The target was a MaoC family dehydratase from a Chloroflexota bacterium.

Target sequence: MGSVITDVMQSFIGAKSPPITYRVSHRDVARFNAAIRGVLPPVENDPDLEGNEAMIEANPLILRSFITAPFDPPFPEPFHDVLDGGSRFKFIRPVVAGDEITAVRKMQEIFEKSGRFGPMLFKITEVSYSDASGELVATQESTSISYGRPAGSV

Starting minibinder sequence: MWKLVRRVRLPGGITIIRAERNNPDGSRTTLYIIIFEKPDGSIDIYRLKKDPNTELLDFEELLEQLGLDPEKFLPYMR

Structure prediction before any mutation:
Amino acid sequence: MGSVITDVMQSFIGAKSPPITYRVSHRDVARFNAAIRGVLPPVENDPDLEGNEAMIEANPLILRSFITAPFDPPFPEPFHDVLDGGSRFKFIRPVVAGDEITAVRKMQEIFEKSGRFGPMLFKITEVSYSDASGELVATQESTSISYGRPAGSV
Amino acid sequence: MWKLVRRVRLPGGITIIRAERNNPDGSRTTLYIIIFEKPDGSIDIYRLKKDPNTELLDFEELLEQLGLDPEKFLPYMR
Repeated sequence: MGSVITDVMQSFIGAKSPPITYRVSHRDVARFNAAIRGVLPPVENDPDLEGNEAMIEANPLILRSFITAPFDPPFPEPFHDVLDGGSRFKFIRPVVAGDEITAVRKMQEIFEKSGRFGPMLFKITEVSYSDASGELVATQESTSISYGRPAGSV
Repeated sequence: MWKLVRRVRLPGGITIIRAERNNPDGSRTTLYIIIFEKPDGSIDIYRLKKDPNTELLDFEELLEQLGLDPEKFLPYMR
């Protein structure tokens, strides 16, 4: 006992979010690639961003814009504050205009570490991005770190 | 709303980005994004955000909590 991890939380290991499907249009690819240039500066004189390839292939980080549904029922968060613990993307093939991509998040691991300000709850999730034929296109493993003030407190 | 302030490329496929956002109360939030492009084609992304009035951890401690070497990255976060 003495842990912030409850039996209900443990029961989420292996749980999957409801699927969400995104259709990737040429316009979406163009908009995302332009937005990346506006937030992240482009590499100067990058010919791979010109012409037809820019209109067909999305920058692979477009997948970060494909949100997943919340778990149902929702995860019972124990703390108010959440720190982004990083993400790892693995790409199996490029996302291209015309793709239909289905995103599903799976709870892979839940554990606790002691921190300077009390216990921290770590959650490792994996998003699977699959195409219309069911083939995996990419994955994103993400870590969230919850800590500090108990949930529901002001 | 986010303004790009600086982008640095390091050896080994590493990019460090500093972005800033003005908050409604007149304060400023700083975001550092560290991107690792791995030889196998995978990409790791870390986002370190610090609110000037409410953050309990400094950047050294944030880097340590994320498993990132402070001696390597802190020089680019000043």

Every structure and outcome here was a computed prediction, with no binding experiment behind it.

The first step made I45V and R47Q in the binder's fourth strand and E61D in its helix, and the variant underperformed the starting design in silico. The binder shifted: position 45 moved its backbone hydrogen bond from target S87 to F89, and Q47 paired with S87 instead. The salt bridges from R47 to target D84 and from E61 to target R116 disappeared. Altered strand pairing and lost charge pairs may both have contributed, and the starting sequence remained the working design.

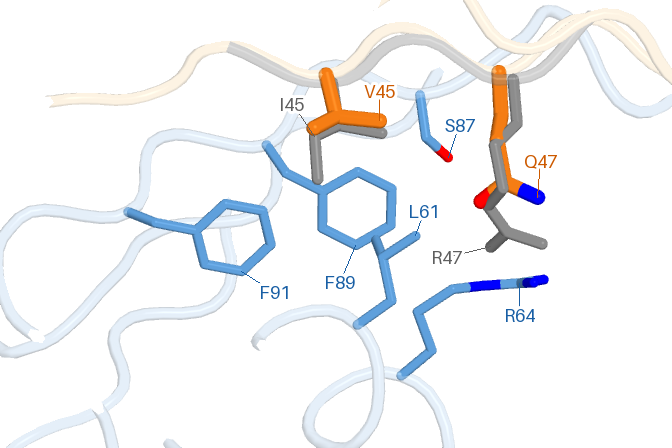
I45V and R47Q near target R64, S87 and F89, with the old binder laid onto the new pose (old side chains gray, new ones orange, target residues blue). The close-ups each come from a single predicted structure, whose polar contacts are dashed; the discussion ignores those that don't recur across predictions.

Next came L4I and R7K in the first strand, with E61Y in the helix. The model judged this variant less likely to bind. I4 still only grazed target V39, while K7 left target P41 to hydrogen-bond with the G38 backbone. Y61 lay against target R116 and F117 but, being uncharged, gave up the salt bridge. The new contacts did not add up to a gain, and no single change could be blamed.

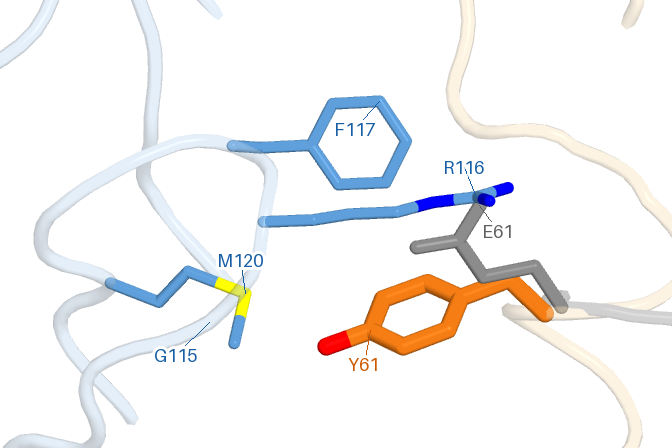
E61Y beside target G115, R116, F117 and M120.

Combining R7K, I35K and I43L in the strands with L56I in a loop was predicted to destabilize the complex severely. The binder could no longer be placed reliably. Of the original residues, only I43 had made substantial contact, resting against target L61 and F91, while I35 had brushed target L40. Reshaping the former or putting a charge at the latter could have spoiled a hydrophobic fit.

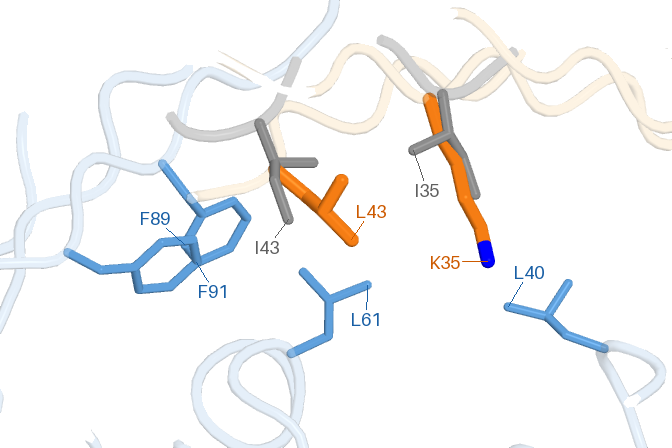
I43L and I35K laid onto the earlier pose, near target L40, L61, F89 and F91.

With R7E, L56V and E61Y, the design was about as likely to bind as before, by the model, and the changes were not kept. Position 7 traded a glancing contact with target P41 for one with L40, and position 56 still had no stable partner. Y61 replaced the salt bridge to target R116 with a hydrogen bond to that residue's backbone, perhaps a roughly even exchange.

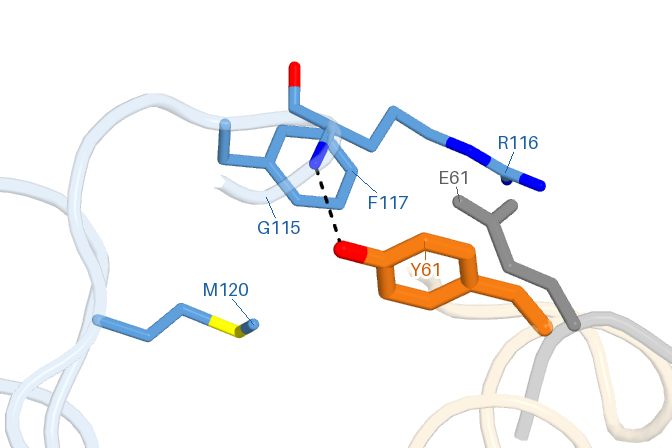
E61Y with target R116 and its neighbors G115 and F117.

The strand changes R7F, K38D, I43A and D44Y underperformed by a wide margin in silico, leaving no dependable bound structure. An aspartate at 38 might have suited target R88, where K38 had placed a like charge. However, D44Y removed the acid already paired with R88, and I43A removed most of the side chain that met target L61 and F91. Either loss could have outweighed any benefit.

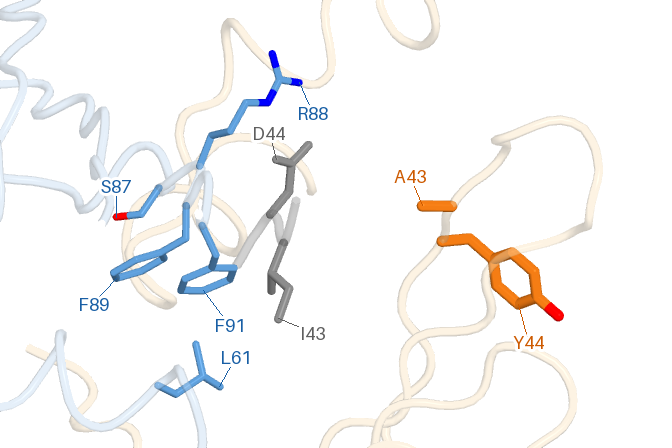
I43A and D44Y laid onto the earlier pose, with target L61, R88, F89 and F91.

A step joining K38R, Y46I, R47H and L62Y made binding far less likely, by the model. In the fourth strand, Y46 had covered target G85 and G86, and R47 had formed a salt bridge with target D84. Glycines expose flat backbone that suits an aromatic ring, and histidine is mostly uncharged, so both interactions may have suffered. The variant's placement was too uncertain to confirm this.

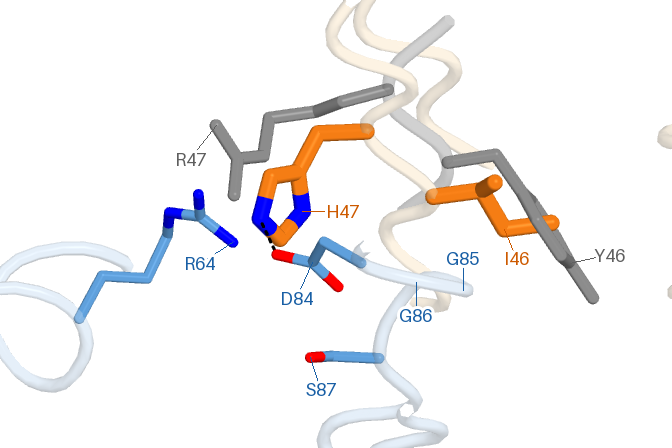
R47H and Y46I near target R64, D84, G85 and G86.

L62N, tried alone in the helix, left the predicted stability of the complex essentially unchanged. Leucine had only skimmed target L83, and asparagine did the same. Because a polar side chain could stand in for a hydrophobic one, this position probably contributed little to the interface. The working design kept its leucine.

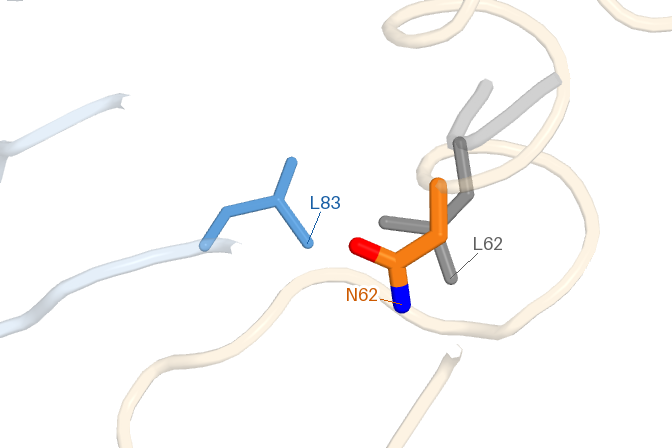
L62N beside target L83.

L4V, L57D and L62I together performed on a par with the working design in silico and were set aside. Position 4 lost its faint contact with target V39, and loop residue 57 let go of target F117, while I62 settled more closely against target L83. Small losses and a small gain may have cancelled, or none may have mattered much.

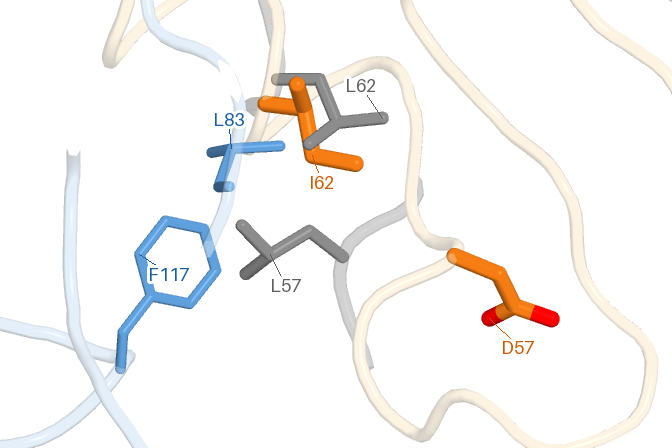
L62I and L57D with target L83 and F117.

The single change I43A was predicted to destabilize the complex greatly. Alanine preserved the backbone hydrogen bond to target F89 but could not reach target L61 and F91 as isoleucine had. This separated the two jobs of a strand residue: backbone pairing survived, yet it was apparently insufficient without a side chain to fill the adjoining hydrophobic patch.

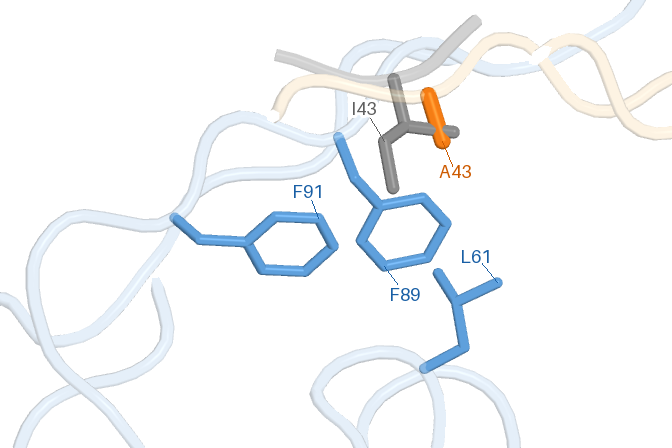
I43A among target L61, F89 and F91.

R47E, L57M and L62V followed, and by the model the result was much less likely to bind. Reversing the charge at 47 turned a likely repulsion from target R64 into a salt bridge, but gave up the bridge to target D84. The binder also sat differently, with M57 against target I145 and V62 just reaching target G85. Improving one charge pair may have come at the expense of the overall arrangement.

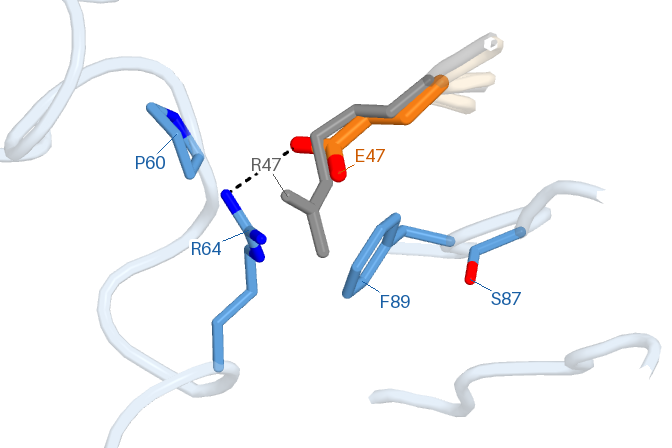
R47E near target R64, S87 and F89, with the old binder laid onto the new pose.

The variant carrying I17S, D44K, E61K and Q65Y badly underperformed in silico, and no trustworthy arrangement emerged. D44 and E61 had formed salt bridges with target R88 and R116, so lysines there would have faced like charges. That was a plausible cause, although the bulkier Y65 near target M120, or the polar S17 near target L40, could also have contributed.

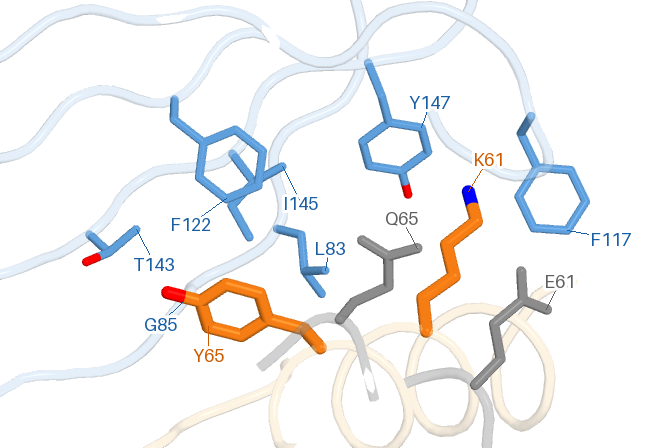
Q65Y and E61K with target L83, F117, I145 and Y147.

K38R on its own, in the third strand, was predicted to stabilize the complex. Lysine had merely been close to the like charge of target R88, whereas arginine also rested against it. The flat guanidinium groups of arginines can stack despite their charge, which may explain the gain. Elsewhere, binder R7 gained a hydrogen bond to the backbone of target L40, and binder E55 and L56 engaged target Y147. K38R entered the working design.

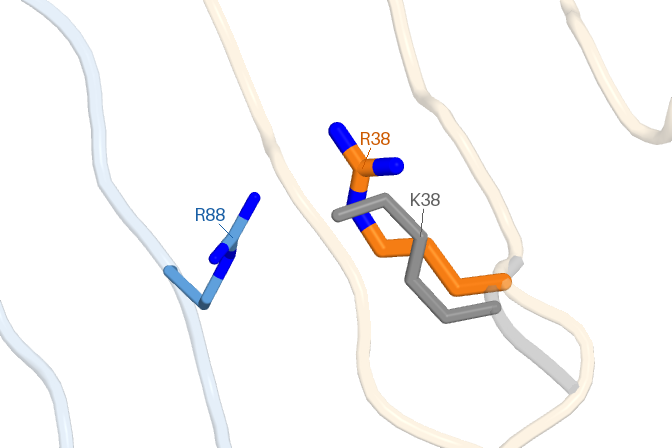
K38R beside target R88.

On that background, the helix change L66V made no appreciable difference in silico. Valine kept leucine's contact with target G85 and added target L83. Meanwhile, R47 lost its salt bridge to target D84, and E61 no longer lay against target R116, possibly offsetting the gain. The working design stayed as it was.

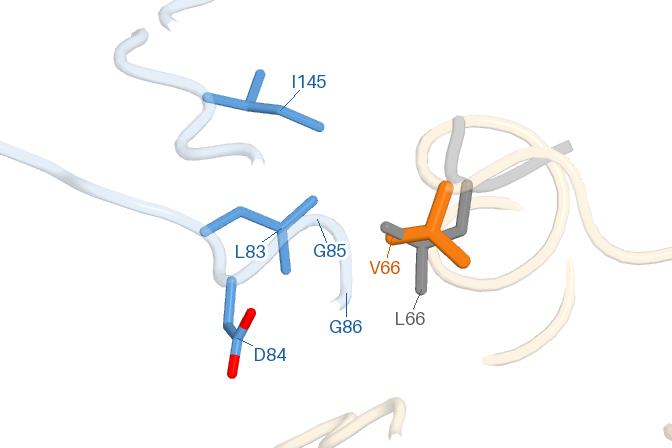
L66V near target L83, D84 and G85.

G41I and D44Q in the fourth strand, together with L56I, left the binder far less likely to bind, by the model, and without a well-defined position. Glutamine could not reproduce the salt bridge from D44 to target R88. Still, G41I also added bulk near target F91, and L56 had by now been touching target F117 and Y147, so the lost charge was only one candidate cause.

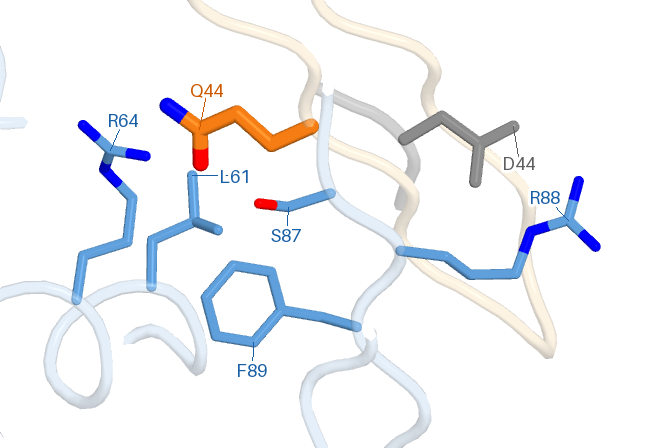
D44Q laid onto the earlier pose, near target S87, R88 and F89.

I45V was then combined with the helix changes E61Y, L62I and L66V, and the set outperformed the working design in silico. V45 lost contact with target R64 but kept F89 and, unlike in the first step, the backbone pairing with S87. Y61 exchanged the salt bridge for a hydrogen bond to the backbone of target R116 and lay against R116 and F117. I62 and V66 maintained contact with target L83 and G85, respectively. Binder L56 gained a hydrogen bond to target R116, while binder R7, R47 and E55 lost polar contacts. Each change had appeared before without a gain, so the benefit seemed to depend on context. All four were carried forward.

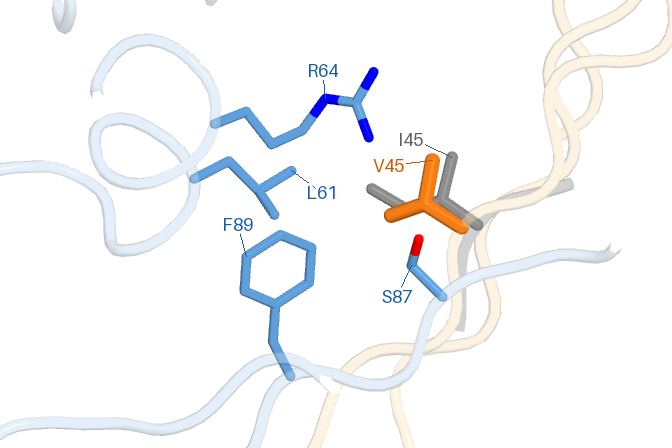
I45V with target L61, R64, S87 and F89.

E37Y in the third strand, L57D in the loop and Q65V in the helix were together predicted to stabilize the complex, and were kept. Y37 leaned on target P41, which glutamate had hardly reached, a common pairing of aromatic and proline rings. V65 extended glutamine's contact with target M120 to include L83 and I145, a nonpolar surface suited to valine. These gains presumably outweighed the loss of L57's contacts with target F117 and Y147 and of L56's with target R116 and F117, though no change was tested alone.

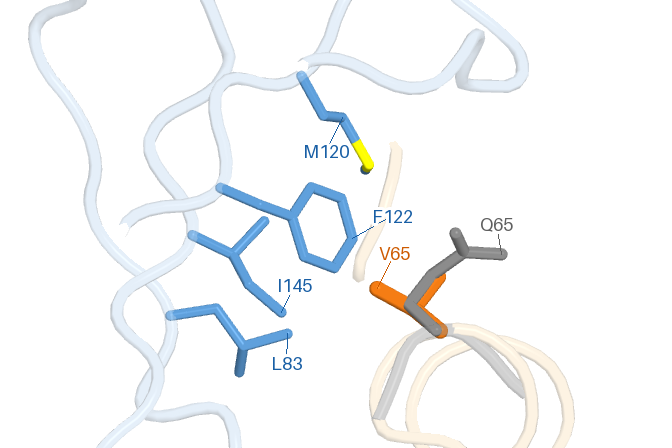
Q65V among target L83, M120, F122 and I145.

That step produced the best design overall, which was far more likely to bind than the starting one, by the model, and had a confidently predicted interface. It carried E37Y, K38R, I45V, L57D, E61Y, L62I, Q65V and L66V.

Final sequence: MWKLVRRVRLPGGITIIRAERNNPDGSRTTLYIIIFYRPDGSIDVYRLKKDPNTELDDFEYILEVVGLDPEKFLPYMR

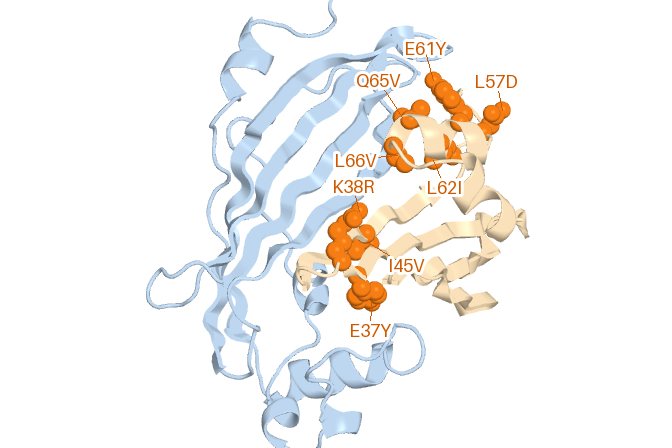
The whole final complex, with the target pale blue, the binder pale orange and side chains that differ from the start as orange spheres.

Taken together, the predictions favored a binder whose fourth strand paired with the backbone of target F89 and S87 through positions 43 and 45. The clearest requirement was a substantial hydrophobic side chain at 43, with isoleucine covering target L61 and F91, while 45 accepted isoleucine or valine. The favored designs also kept D44 against target R88, Y46 over target G85 and G86, and R47, although these were only ever replaced alongside other changes. Arginine was preferred to lysine at 38.

Around that strand, the predictions favored combinations that added nonpolar contact: tyrosine at 37 against target P41, tyrosine at 61 along target R116, and valines at 65 and 66 over the surface formed by target L83, G85, M120 and I145. Binder position 57 tolerated aspartate, and 62 tolerated asparagine or isoleucine. The predictions argued against shrinking I43 and, less directly, against removing the acid at 44, replacing R47 simply because it lay near a like charge, or shifting the strand pairing.